Q: How can an antibody grip a patch where exposed leucines, which favor burial, sit among charged side chains that need water or a partner? The target is a plasmid maintenance system killer protein from Verrucomicrobiae.

Target: MIKSFSDTTTEKIFRNQPLTKKELRKFGSLNLQKTLARLDILNLSSEKDLLLTPSYHYHTLHNDRYSIDAESRKSKWRITFQWHDDELQDVALVKIEDTHSN

Starting Fv: VH: EVQLVQSGAEVKKPGSSVKVSCKASGGNFRRDYFSWVRQAPGQGLEWMGGIFLFIGAANYAQKFQGRVTITADESTSTAYMELSSLRSEDTAVYYCAREGILFTGDEIKSWGQGTLVTVSS VL: NFMLTQPHSVSESPGKTVTISCTRSSGSKIRYNVYWYQQRPGSAPTTVIYRANKRSSGVPDRFSGSIDSSSNSASLTISGLKTEDEADYYCQSLSGDEPLYVFGGGTKLTVL

A model of the two together, with the target as the first chain:
Amino acid sequence: MIKSFSDTTTEKIFRNQPLTKKELRKFGSLNLQKTLARLDILNLSSEKDLLLTPSYHYHTLHNDRYSIDAESRKSKWRITFQWHDDELQDVALVKIEDTHSN
Amino acid sequence: EVQLVQSGAEVKKPGSSVKVSCKASGGNFRRDYFSWVRQAPGQGLEWMGGIFLFIGAANYAQKFQGRVTITADESTSTAYMELSSLRSEDTAVYYCAREGILFTGDEIKSWGQGTLVTVSS
Amino acid sequence: NFMLTQPHSVSESPGKTVTISCTRSSGSKIRYNVYWYQQRPGSAPTTVIYRANKRSSGVPDRFSGSIDSSSNSASLTISGLKTEDEADYYCQSLSGDEPLYVFGGGTKLTVL
């Protein structure tokens, strides 16, 4: 389950709330419908579920953060998060971001 | 209650193919992950691959990539594993195994009774 | 590619405690995606432990599982050993490495 978000824009997308013009420009290339669907699946996923779905490209980042593709492998957009605890069933500090350009 | 019933034993010639079925009852066939595991005589368990029907994705161990095809038929609640280009070292008991994912928390891993495949000339 | 290493065999007397180790050889740290299976001769495996330390339904409390991060290993502990516990035991791990699932080599438990 998703326990928290790292920013308000990611939370708005998950809750299917309207984005501002500034937010829409920031995520201009993002497929919002595919990303929302992926967030819905993440909300129902343990680490096992992510590992069993290679198309998500689940992998580690720095500082105990993890990444899956937000929509596709060729998209620059990622959903990043931490595991809430060592049970690996809940995720926290969920963020939609581009991990390649920084 | 989840039950897995596999097809019967088969005797095959080298170079042929075998297709083993695994019929599931109970649980949620679409949301479950189905693994295929084999065991050669006197040997340990070896994971071959599996399928997650909800996403329609199959995973294969690299050792079997190109020789194994894993499919499922939701209308009959049956998973399949096909192994081609059979060799004598493919003689083994082939097991299907089922585990719940996404909505059930992943707790239960049920095993089929096994299917003996013998490859001999 | 990683390996899970188990002892080939262990033995202990009825009423005693045995611990079977499952050590990950390389790559990522061993995590809670670890399973333990019991297999009696001529039978299909049965799941005794899932997610490193959870007992499957109907498994006696004397079976327990744990993770040791310092040795990169999982363990199956069986206390109050009974003759019916004599079987082969396999660990299995799920990770982001190839292959997706890996079995340990198996451990033959003998109850003397």

A: It needs both greasy and polar contacts. All structures and outcomes here are computed predictions, untested by experiment. Numbering runs sequentially along each chain; antibody residues are marked heavy or light, and the rest are the target's.

Q: The first candidate has tryptophan in place of heavy Leu102, which contacts Asp49; valine in place of light Arg31, which contacts Glu47, Tyr66 and Leu88; and glutamine in place of light Arg51, which grazes Glu87 and Gln89. How would you describe the impact on binding?

A: Negative, most likely. No reliable pose emerges, but losing the salt bridge to Glu47 may contribute.

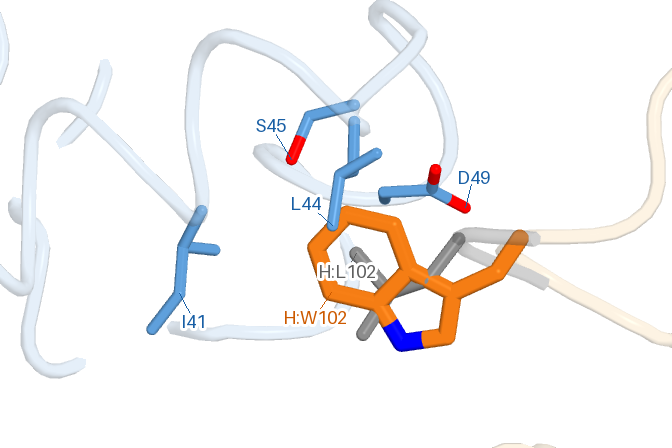
Tryptophan in place of heavy Leu102, overlaid near Leu44 and Asp49, with the old side chain gray, the new orange and target residues blue. Dashes in these pictures mark polar contacts in a single prediction; the description keeps to bonds found in a majority of the models.

Q: With glutamine in place of light Arg31, Glu47's partner, and aspartate in place of light Gly96, which grazes Leu51, do we lose affinity?

A: Yes, predicted affinity falls. The pose is uncertain, though a more negative binder may suit this acidic site poorly.

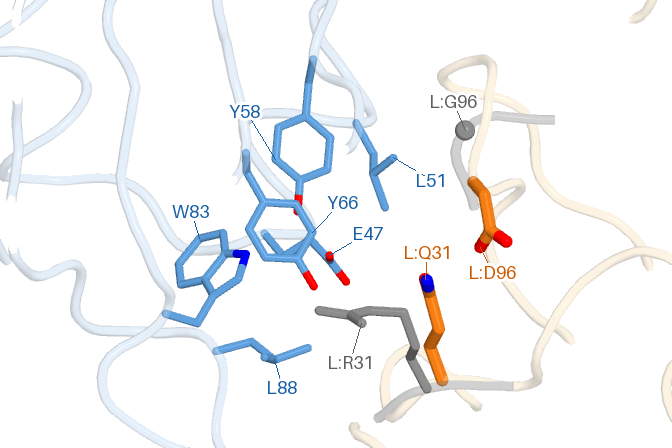
Light Gln31 and Asp96, overlaid near target Glu47, Leu51 and Tyr66.

Q: Would phenylalanine in place of heavy Ile55, which rests on Thr53, with serine in place of light Gly96, beside Leu51, be affinity-maturing?

A: Yes, it matures predicted affinity and becomes the incumbent, the design to build on. The ring reaches Tyr56 as well as Thr53, while the serine only brushes Leu51. Light Lys29 gains a salt bridge to Asp86 as light Arg31 loses its own to Glu47. Broader packing may help, but neither substitution is isolated.

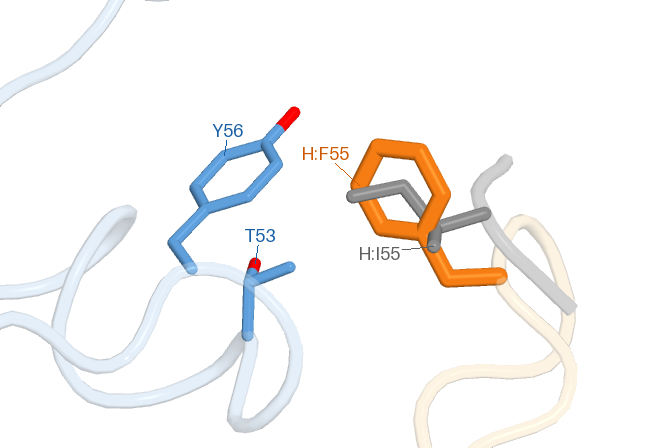
Phenylalanine in place of heavy Ile55, with Thr53 and Tyr56.

Q: Which way does affinity move with glutamate in place of heavy Leu102, against Asp49, and alanine in place of light Pro99, which has no lasting contact?

A: Sharply downward, the predictions say. No dependable pose results; repulsion between the glutamate and Asp49 is plausible.

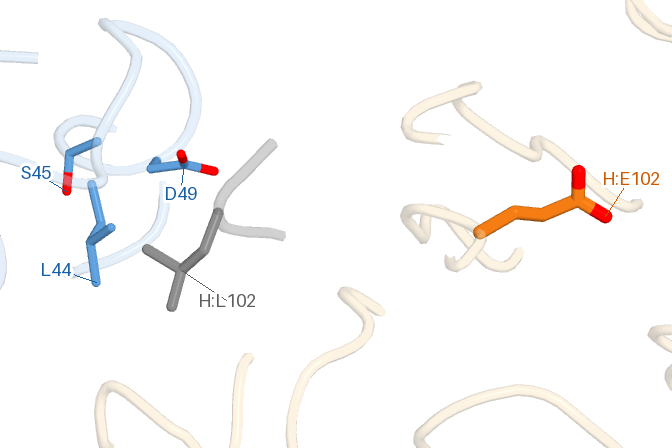
Glutamate in place of heavy Leu102, overlaid near Leu44 and Asp49.

Q: True or false: aspartate in place of heavy Gly105, which lacks steady contacts, plus tyrosine in place of light Asn33, which touches Glu47 and Leu88, would favor binding over the incumbent.

A: False; it is predicted to disfavor binding. The aspartate finds no partner. The tyrosine lies against Glu47 and Lys48, but nearby light-chain contacts with Asp86 and Leu88 disappear, perhaps outweighing that gain.

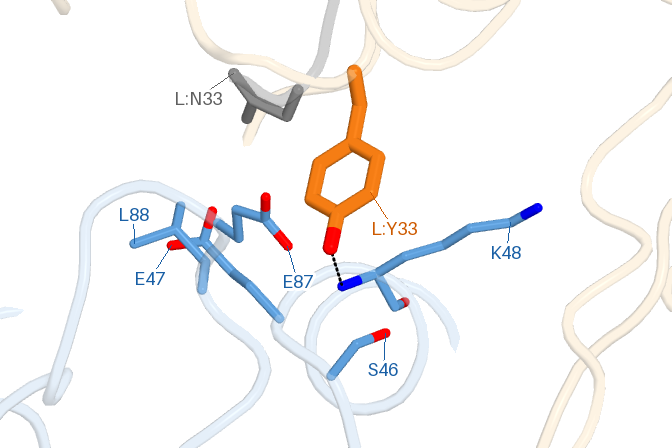
Tyrosine in place of light Asn33, with Glu47, Lys48 and Leu88.

Q: Heavy Ile101 and heavy Leu102 both touch Asp49, and light Arg51 hydrogen-bonds to Gln89. What is the impact of leucine, glutamine and asparagine in their respective places?

A: Negative, most likely. The leucine adds contact with Leu52, and the glutamine hydrogen-bonds to Gln89 and the Leu44 backbone, but the asparagine loses hold of the target. The new bonds may not repay that loss and the cost of shedding water.

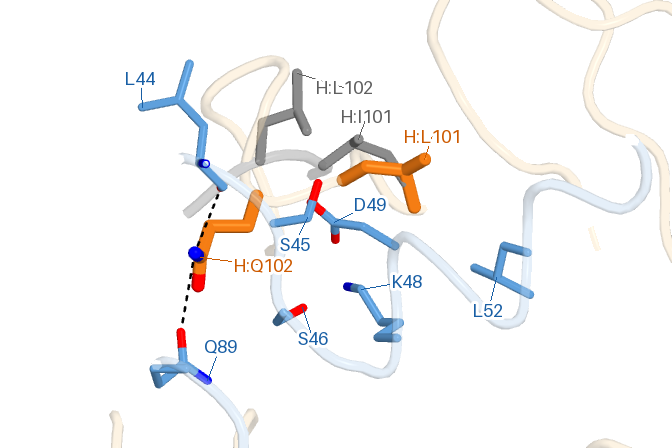
Heavy Leu101 and Gln102, with target Leu44, Asp49, Leu52 and Gln89.

Q: With arginine in place of heavy Tyr33, which covers Leu52, and glutamate in place of heavy Leu102, against Asp49, do we lose affinity?

A: Yes, predicted affinity falls steeply. There is no trustworthy pose, but both charges seem misplaced: one beside a leucine, the other beside a like charge.

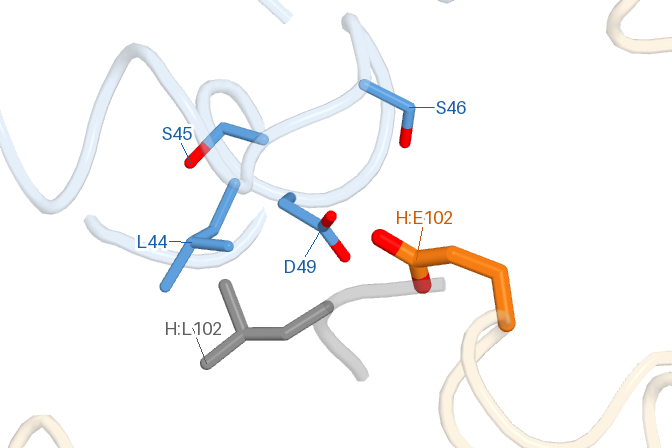
Glutamate in place of heavy Leu102, overlaid near Ser46 and Asp49.

Q: Would leucine in place of heavy Phe54 and aspartate in place of heavy Gly105 mature affinity? Neither original residue holds a steady contact.

A: No, predicted affinity stays flat, and the incumbent remains. The replacements also stay clear of the target, which probably explains it.

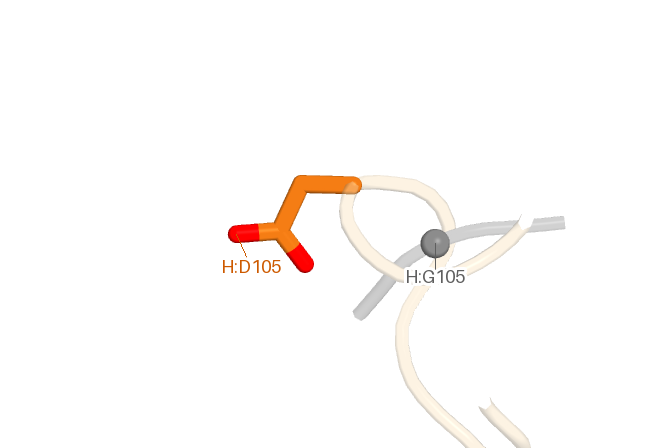
Aspartate in place of heavy Gly105, with no target residue close enough to draw.

Q: Which way does affinity move with arginine in place of heavy Tyr33, on Leu52, and tyrosine in place of light Asn33, hydrogen-bonded to Glu47?

A: Far downward, by prediction, with no settled pose. This light-chain tyrosine accompanies a smaller loss earlier, so suspicion falls on the arginine.

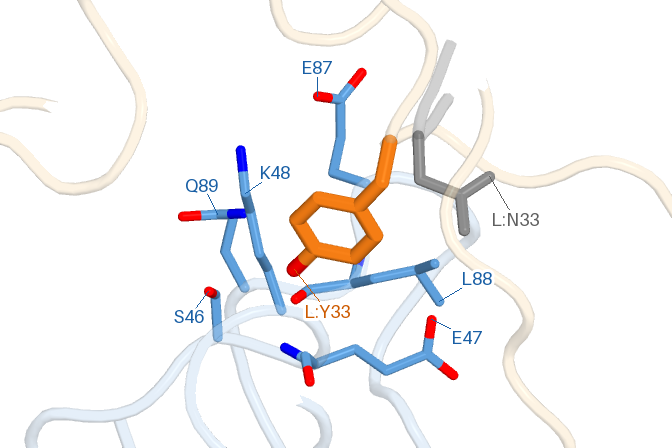
Tyrosine in place of light Asn33, overlaid near Glu47 and Lys48.

Q: Take valine in place of heavy Tyr33, on Leu52; tyrosine in place of light Arg51, on Gln89; and glycine in place of light Ser95, grazing Leu51. True or false: these favor binding.

A: False; they are expected to disfavor it strongly. The pose is unresolved, but valine may be too small to cover Leu52.

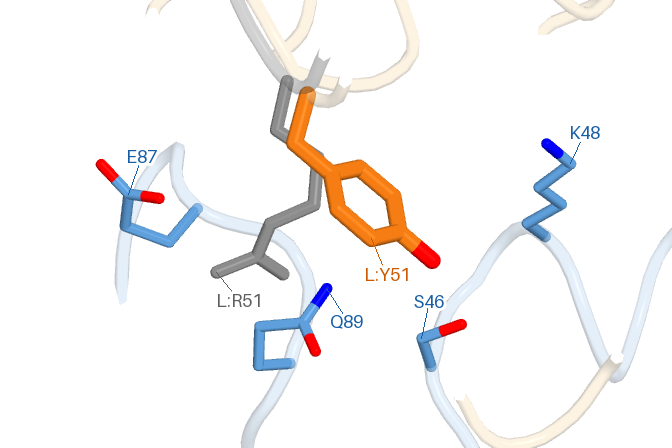
Tyrosine in place of light Arg51, overlaid near Glu87 and Gln89.

Q: How would you describe the impact of aspartate in place of light Tyr32, which contacts Asp86 and Glu87, and tyrosine in place of light Asn33, which contacts Glu47 and Leu88?

A: Positive, most likely; this becomes the incumbent. The pose shifts, leaving the aspartate without a steady partner. The new tyrosine hydrogen-bonds to Glu47 and lies against Lys48 and Leu51. Heavy Leu102 leaves Asp49, which now pairs with heavy Arg31 and touches heavy Phe52. Since light Tyr33 also appears in losing candidates, its value may depend on this rearrangement.

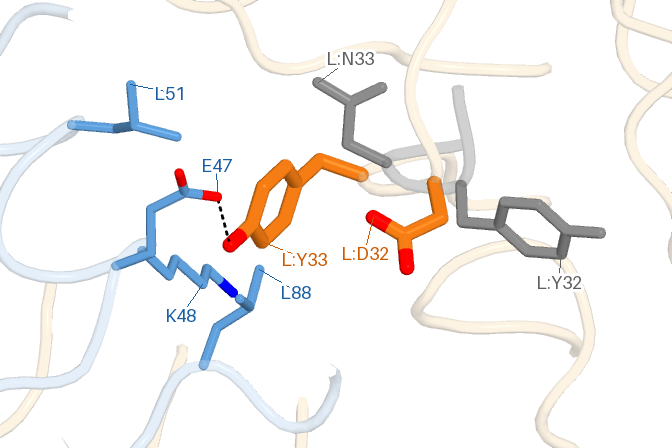
Light Asp32 and Tyr33, with the old binder overlaid, near target Glu47, Lys48 and Leu51.

Q: With histidine in place of both heavy Phe54, which grazes Ile41 and Leu44, and light Tyr35, which hydrogen-bonds to Lys48, do we lose affinity?

A: Yes, modelled affinity falls sharply. Heavy His54 only brushes Leu44, light His35 makes no lasting contact, and light Leu94 slips off Lys48. A looser hold on that lysine may be responsible.

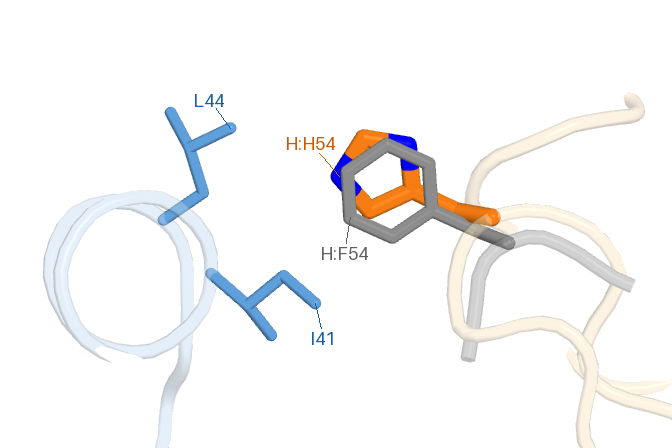
Histidine in place of heavy Phe54, with Ile41 and Leu44.

Q: Would methionine in place of heavy Tyr33 and isoleucine in place of light Leu100 mature affinity? Both originals press against Leu52.

A: No, they badly erode predicted affinity. No convincing pose emerges; perhaps Leu52 requires a particular shape as well as hydrophobicity.

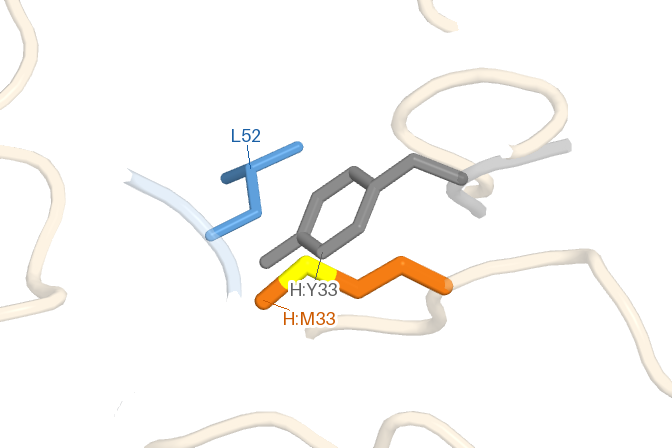
Methionine in place of heavy Tyr33, with Leu52.

Q: Where does affinity move with valine in place of heavy Asn59, which hydrogen-bonds to Leu52's backbone, and threonine in place of light Leu100, which leans on that same leucine?

A: Steeply downward in the predictions. The valine touches Pro54 instead, the threonine disengages, and heavy Arg31 loses its salt bridge to Asp49. Weakening the enclosure around Leu52 is a likely cause.

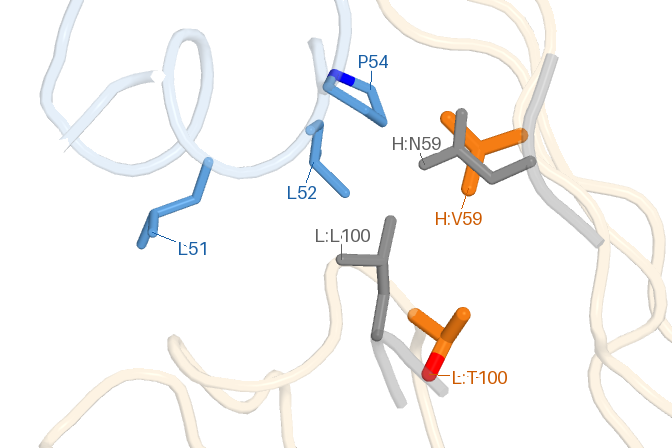
Heavy Val59 and light Thr100, with target Leu51, Leu52 and Pro54.

Q: Consider methionine in place of heavy Phe55, which touches Ile41, Ser45, Asp49, Thr53 and Tyr56, and tryptophan in place of both light Tyr33 and light Tyr35, hydrogen-bonded to Glu47 and Lys48 respectively. True or false: these favor binding.

A: True, as predicted, giving a new incumbent. The methionine keeps those contacts except Ser45. Light Trp33 preserves its predecessor's contacts, light Trp35 lies against Lys48, and heavy Phe54 settles onto Ile41 and Leu44. Broad rings may cradle the lysine better, though credit cannot be divided among the substitutions.

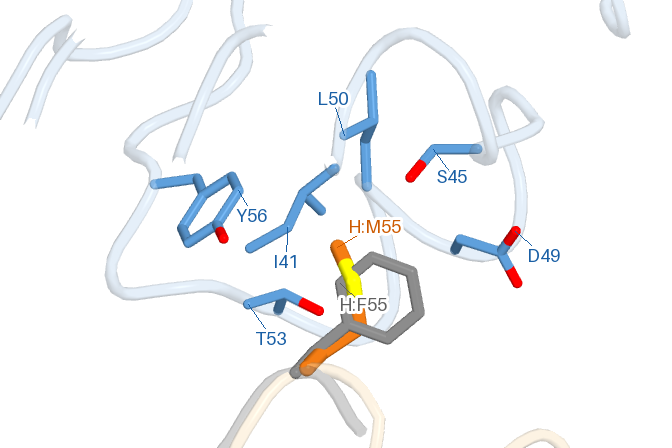
Methionine in place of heavy Phe55, with Ile41, Asp49, Thr53 and Tyr56.

Q: Which design is best overall?

A: That last one, predicted to bind far better than the start. It carries heavy Met55 and light Asp32, Trp33, Trp35 and Ser96.

Final Fv: VH: EVQLVQSGAEVKKPGSSVKVSCKASGGNFRRDYFSWVRQAPGQGLEWMGGIFLFMGAANYAQKFQGRVTITADESTSTAYMELSSLRSEDTAVYYCAREGILFTGDEIKSWGQGTLVTVSS VL: NFMLTQPHSVSESPGKTVTISCTRSSGSKIRDWVWWYQQRPGSAPTTVIYRANKRSSGVPDRFSGSIDSSSNSASLTISGLKTEDEADYYCQSLSSDEPLYVFGGGTKLTVL

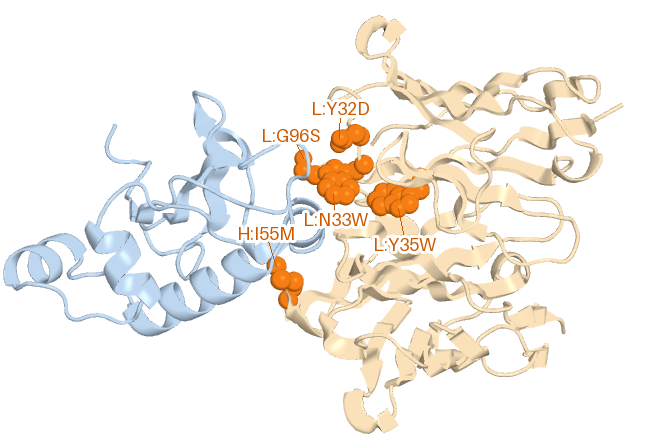
The final complex, target pale blue and binder pale orange, with changed side chains as orange spheres.

Q: What does this target want from a binder?

A: The predictions favor enclosing Leu52 with aromatic and aliphatic side chains, here heavy Tyr33, light Tyr101 and light Leu94, while heavy Asn59 hydrogen-bonds to its backbone. Hydrophobic residues at heavy 54 and 55 cover Ile41, Leu44 and Tyr56. Lys48 suits large aromatics at light 33 and 35, with glutamates at heavy 99 and 107. The target's acids suit positive partners: heavy Arg31 for Asp49, light Arg31 for Glu47 and light Lys54 for Glu87.

They disfavor replacing heavy Tyr33, stripping contacts from Leu52 or Lys48, and putting an acid beside Asp49. Because every candidate combines substitutions, each single-position lesson remains an inference.